Mutating a nanobody against a lactococcal Ltp family lipoprotein

The target was an Ltp family lipoprotein from Lactococcus lactis subsp. cremoris, or possibly one domain of it.

Target sequence: MDGLTGNSLAQTKTAISYLYTGHMSKQGLYDQLTSEYGSQMTVDEANNAINRIDPLVNWNNLAILSAKSYRETGNLTGQALIDQLTSEYGSRFTPEQAQYGVLHIDDEVKSSAIWN

Starting nanobody (VHH): EVQLVESGGGLVQPGGSLRLSCAASGRTSSILSMAWFRQAPGQEREFVAGINLVEGITLYADSVRGRFTNSRDNSKNTLYLQMNSLRAEDTAVYYCAASTYGLNIGPVREEGFDYWGQGTLVTVSS

Predicted complex (target, then binder):
């Protein structure tokens, strides 16, 4: 009860919702949580929410899911897909995560695989 | 190679509603993000609302949150802005913008948008 009550629970649920809907990288999630156009969390609130879920999240599988979306809906392939996944204007995955996502893009990955 | 045409602007009383449309034509399959900006006379152009079309994430300026809603039709070639509870300070020329990136719109940057419409005027006055 003490670790996830009130605002802390709601903030953590918001972070989780973004992972499911946006297949976000850790940095992209932070950007959405702190944005004045998004969730408007303080830096501390966003970091706390992310820190709670970070060890449970499979960021490599999020990169796979994001790569699949940008190939299927965005018609991106090759370097354009890597650029979208890593760009500071775009998804902001690490280069290693983006390479992993593209390498495994044809693997069967379900939404539940965002968790370790 | 992408053209954006806004429509739906007009004169409306405070408290009223309008729906703006942005029709995209040309190489529309390359568009991965769209947004609305607005500019009042003598002011800098400001972000209103945006959407990443691949992942479906939408963001809103604080001044319009709860009053304006982005949506699109099933073709994804047309972006709508439903504007409710309009106020005098919403008076502006509204511009549609599009990008070939799936933008992270959290730190909104005009530089990420490659295509811009000509604008449609919204006037909120009694």

The site spanned several helices and loops, with three target tyrosines as landmarks. Target Tyr70 met the binder's CDR1 and CDR2 loops, target Tyr89 met CDR3, and target Tyr37 lay against framework, CDR2 and CDR3 residues. Numbering is sequential along each chain and follows no antibody scheme. All structures and changes in binding came from computation, not measurement. Each mutant was built from, and compared with, the best nanobody so far, called the working design.

Mutant 1. P107S was expected to enhance affinity and became the working design. In CDR3, Pro107 had rested against target Asp31, which the serine only grazed, while binder Leu59 gained contact with target Gly38. Replacing proline frees the backbone and may have let the loop settle more comfortably, but the contacts alone did not explain the gain.

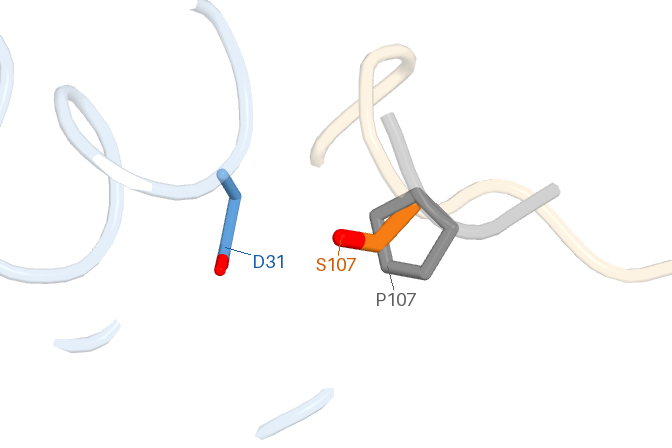
P107S beside target Asp31, with the old side chain in gray, the new one in orange and the target in blue. Dashes in these pictures mark polar contacts in a single prediction; the text follows the consensus of the predictions, so the two can differ.

Mutant 2. I57V+N104L+I105L scored far below the working design. In CDR2, the shorter Val57 lost isoleucine's packing against target Tyr18. In CDR3, Asn104 had hydrogen-bonded to target Asp31 and, backbone to backbone, to target Tyr89; leucine kept neither bond. Binder Leu105 reached target Met24, but binder Leu32 and Asn52 lost contacts. Removing the polar links at 104 was a plausible cause, although that mutation was never tested alone.

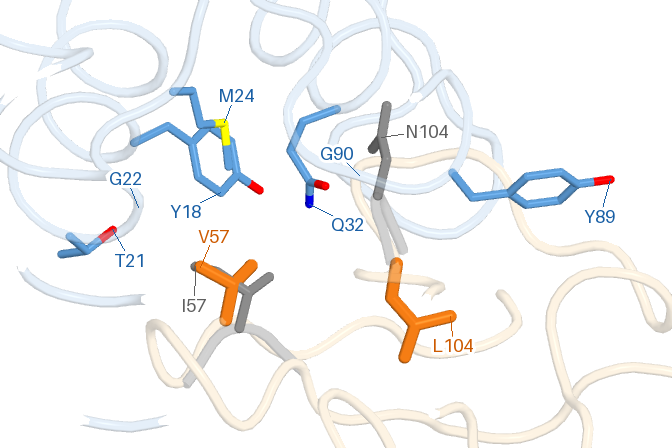
N104L and I57V with target Tyr18, Met24, Tyr89 and nearby residues.

Mutant 3. I57R gave a poorer predicted binder and was dropped. The arginine lay against target Met24 instead of Tyr18, and binder Leu59 lost its packing with target Gln32 and Gly38. A long, charged side chain probably suited this partly nonpolar patch less well than a compact, branched one.

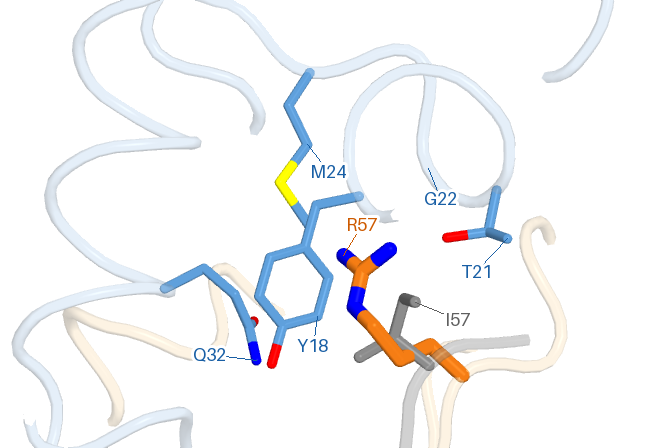
I57R among target Tyr18, Thr21, Gly22, Met24 and Gln32.

Mutant 4. G102I was expected to reduce affinity sharply. The backbone of Gly102, in CDR3, had hydrogen-bonded to target Gln84. The mutant could not be placed reliably on the target, so its contacts were unknown. A bulky, β-branched residue may have crowded this close approach or resisted a bend that glycine allowed.

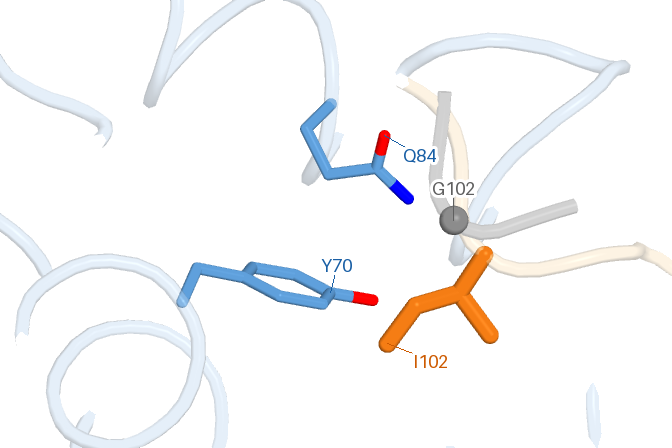
G102I with target Tyr70 and Gln84.

Mutant 5. L103M scored below the working design. Leu103 in CDR3 had packed against target Tyr89, whereas methionine hardly met it. Binder Tyr101 picked up contact with that residue, but binder Asn104 lost its backbone hydrogen bond to it. The more flexible methionine perhaps held this stretch of loop less firmly in register.

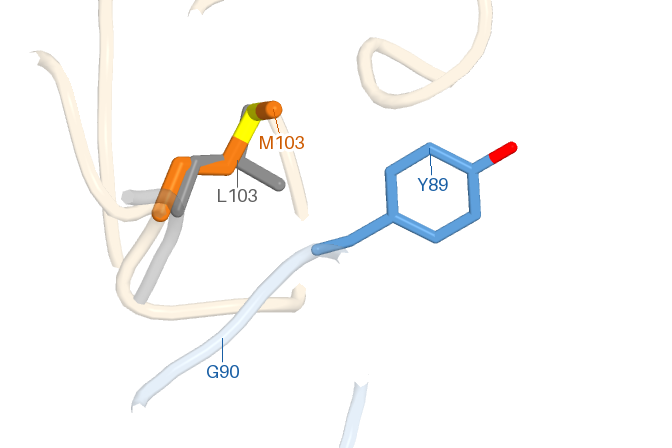
L103M next to target Tyr89 and Gly90.

Mutant 6. V54I+G102M+G112D was a much poorer predicted binder. Val54 in CDR2 had sat against target Ser69, Tyr70 and Thr73, while in CDR3 Gly102 had bonded to target Gln84 and Gly112 had skimmed target Tyr89. No trustworthy arrangement of the new complex emerged. A large residue at 102 was again suspect, given mutant 4, though the other mutations could have contributed.

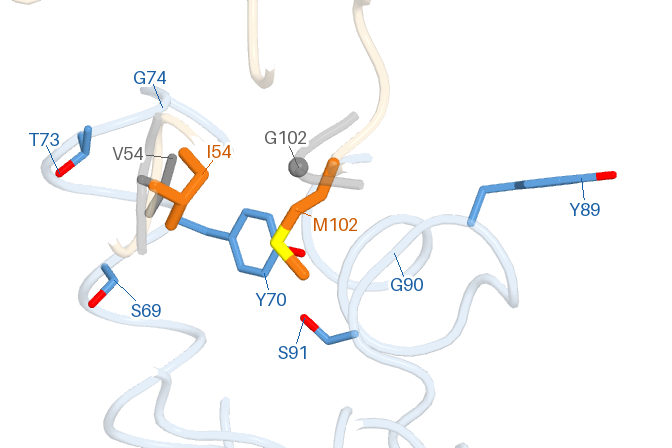
V54I and G102M with target residues including Ser69, Tyr70, Thr73 and Tyr89.

Mutant 7. Y101F left predicted affinity about the same and was not kept. Either ring at this CDR3 position lay against target Gln84 and Ser87, suggesting that the hydroxyl added little. Binder Leu59 lost contact with target Gly38 at no evident cost.

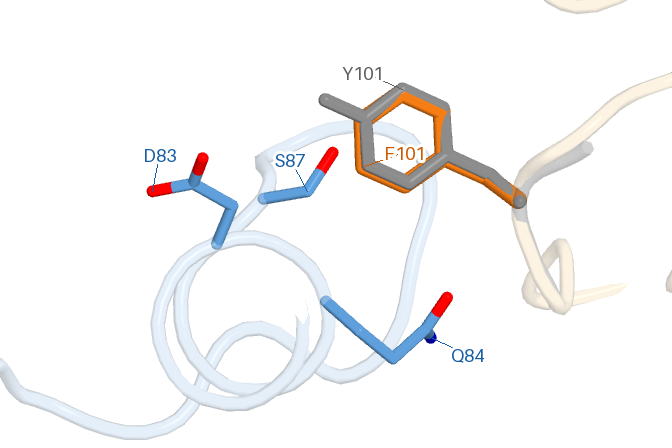
Y101F beside target Asp83, Gln84 and Ser87.

Mutant 8. With L32F, the nanobody scored far below the working design. Leu32 in CDR1 had fitted against target Tyr70, Gly74 and Leu76, and phenylalanine added target Thr73. However, binder Asn52 lost its hydrogen bond to target Tyr70, and binder Leu59 came away from target Gln32 and Tyr37. The larger ring seemed to shift the binder, at a cost that new hydrogen bonds elsewhere did not repay.

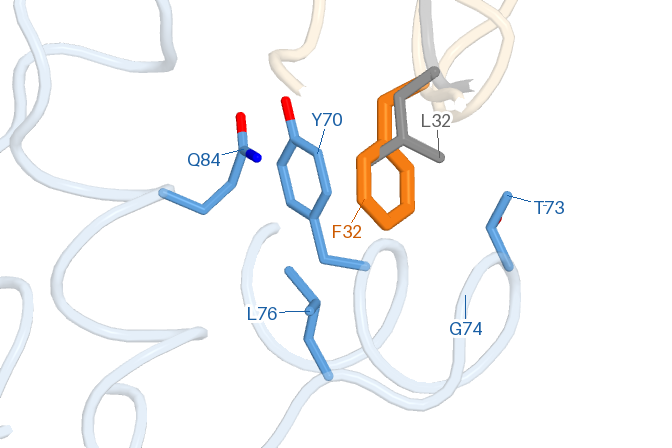
L32F among target Tyr70, Thr73, Gly74, Leu76 and Gln84.

Mutant 9. L32M was expected to reduce affinity, so leucine stayed. Methionine still met target Gly74 and Leu76 but no longer packed against target Tyr70. Together with mutant 8, this suggested that the patch favored leucine's shape, and that being hydrophobic was not enough.

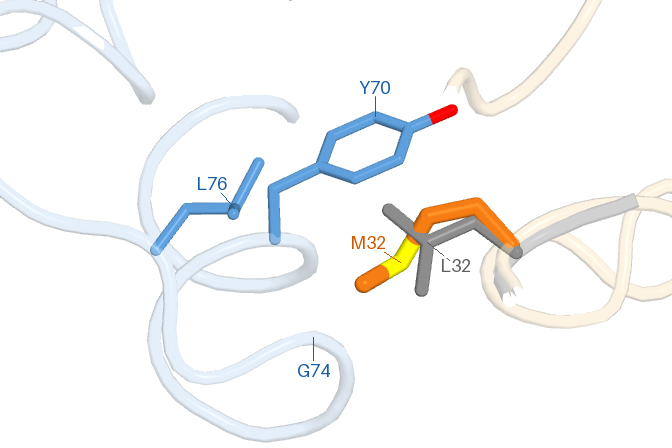
L32M with target Tyr70, Gly74 and Leu76.

Mutant 10. I105A produced a better predicted binder and joined P107S in the working design. Ile105 in CDR3 had only brushed target Tyr37. Alanine tucked against target Gln32 and made a backbone hydrogen bond to target Ser35, while binder framework residues Tyr60 and Arg65 gained bonds to the target backbone at Tyr37 and Gly38, respectively. The smaller side chain probably allowed closer seating, outweighing losses that included the bond from binder Asn104 to target Asp31.

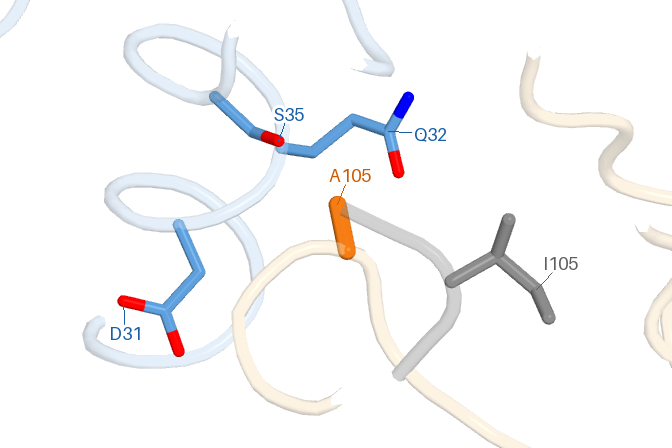
I105A beside target Asp31, Gln32 and Ser35.

Mutant 11. I57L+Y101N+G102L was expected to reduce affinity greatly. Binder Leu57 met target Thr21 and Gly22 but lost Tyr18 and Met24. Binder Asn101 hydrogen-bonded to target Gln84, while Leu102 gave up glycine's bond to that residue and pressed on target Tyr70 and Gly90. Binder Leu32 and Asn52 also lost contacts. Bulk at 102 may have displaced the neighboring loops, but its effect could not be separated from the others.

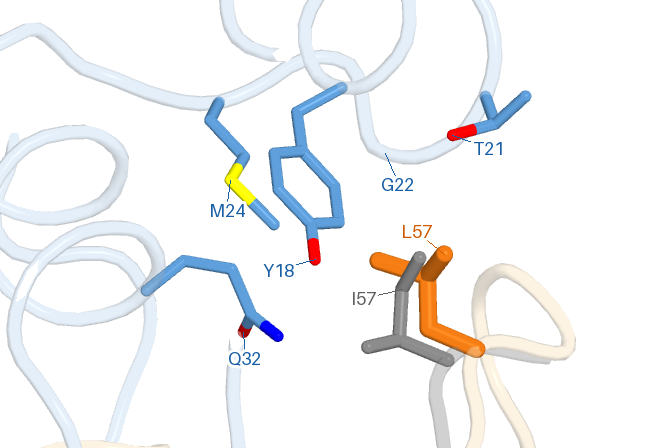
I57L among target Tyr18, Thr21, Gly22, Met24 and Gln32.

Mutant 12. Y101F, now in the presence of Ala105, scored about level with the working design and was set aside. Both rings contacted target Gln84, Ser87 and Tyr89, so the hydroxyl again appeared dispensable.

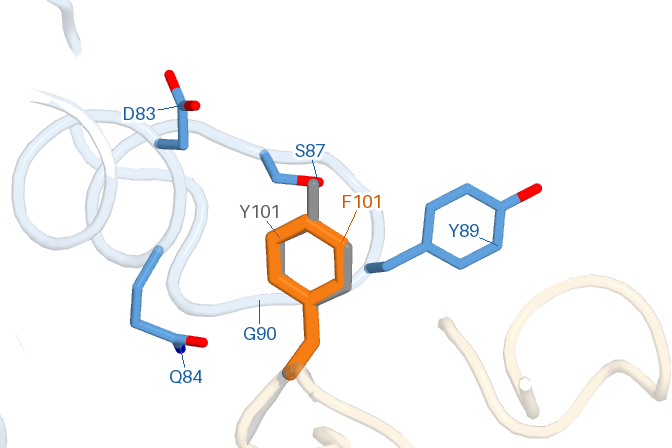
Y101F with target Asp83, Gln84, Ser87, Tyr89 and Gly90.

Mutant 13. E55G+Y101I+G102A made little difference to predicted affinity and was not adopted. Gly55 in CDR2 lost glutamate's contacts with target Gly22, His23 and Tyr70, and binder Ile101 made only glancing contacts. Binder Ala102 traded the bond to target Gln84 for packing against target Tyr70. New hydrogen bonds from binder Arg65, Thr100 and Asn104 may have compensated. A small side chain at 102 was thus tolerated, at least in this combination.

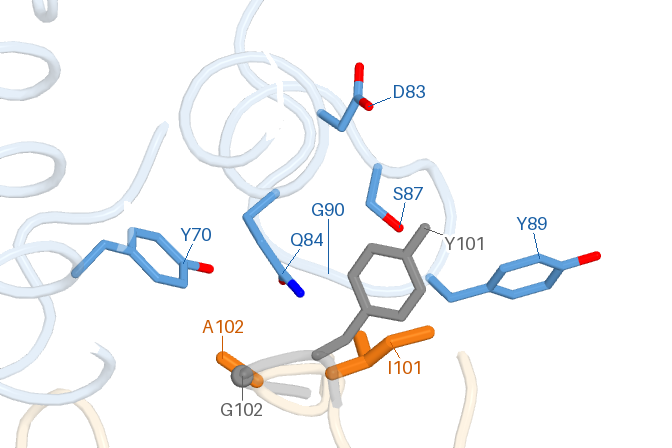
Y101I and G102A with target residues including Tyr70, Gln84, Ser87 and Tyr89.

Mutant 14. L59Y+A105L+G112W was neither a better nor a poorer predicted binder, and the working design stood. Tyr59 in CDR2 kept contact with target Tyr37 and added a hydrogen bond to target Gln32, while binder Trp112 packed against target Tyr89. Binder Leu105, however, lost alanine's packing with target Gln32 and its bond to target Ser35. Gains and losses plausibly cancelled.

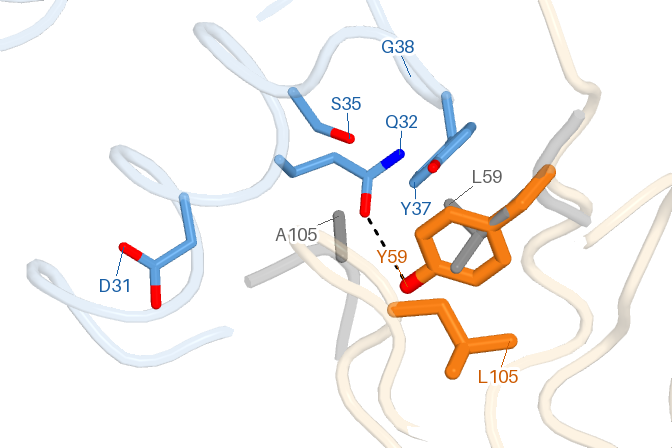
L59Y and A105L near target Asp31, Gln32, Ser35, Tyr37 and Gly38.

Mutant 15. E55F+T100K+Y101F scored above the working design and was kept. Binder Phe55 gave up glutamate's hydrogen bond to target His23 but packed against His23 and Ser69 as well as Gly22 and Tyr70. Lys100 in CDR3, like threonine, scarcely reached target Gln84. Binder Phe101 added contact with target Asp83, and binder Asn104 regained its bond to target Asp31. Since Y101F alone had been neutral, the broad ring at 55 was a likely contributor, though lysine's charge might also have suited this acidic target; neither was tested alone.

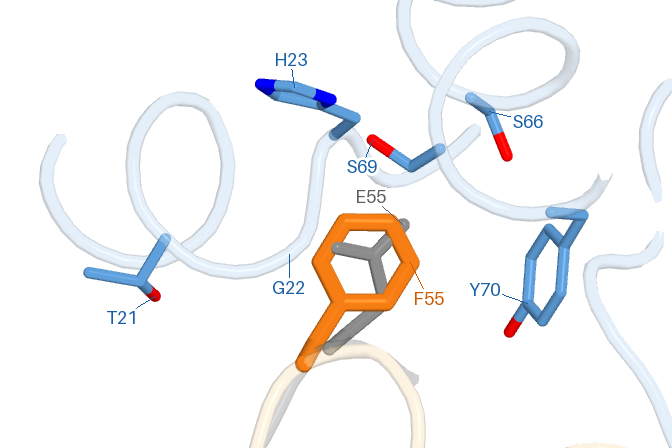
E55F among target Thr21, Gly22, His23, Ser66, Ser69 and Tyr70.

The best design was mutant 15, which carried E55F+T100K+Y101F+I105A+P107S and was a far better predicted binder than the starting nanobody, with a confidently modelled interface.

Final sequence: EVQLVESGGGLVQPGGSLRLSCAASGRTSSILSMAWFRQAPGQEREFVAGINLVFGITLYADSVRGRFTNSRDNSKNTLYLQMNSLRAEDTAVYYCAASKFGLNAGSVREEGFDYWGQGTLVTVSS

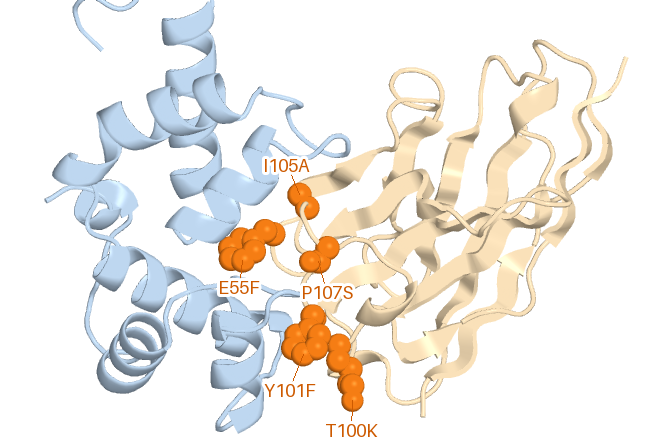
The whole final complex, with the target in pale blue, the binder in pale orange and side chains that differ from the start as orange spheres.

Overall, the predictions favored a binder fitted closely around the three target tyrosines. Near target Tyr70, they preferred binder Leu32 to phenylalanine or methionine, accompanied by a hydrogen-bonding Asn52, a compact Val54 and, less certainly, an aromatic residue at 55. Binder Ile57 covered target Tyr18, and every mutant that replaced it scored lower, although only arginine was tried alone. Target Tyr37 was held by nonpolar binder residues Phe47, Leu59, Ala61 and Val108, with binder Tyr60 and Arg65 bonding to its backbone.

In CDR3, the predictions favored Leu103 and a polar Asn104 along target Tyr89, alanine over isoleucine at 105 and serine over proline at 107, and they accepted either tyrosine or phenylalanine at 101. They argued most clearly against an aromatic ring at binder position 32 and against bulk at 102, where glycine, or possibly alanine, fitted best.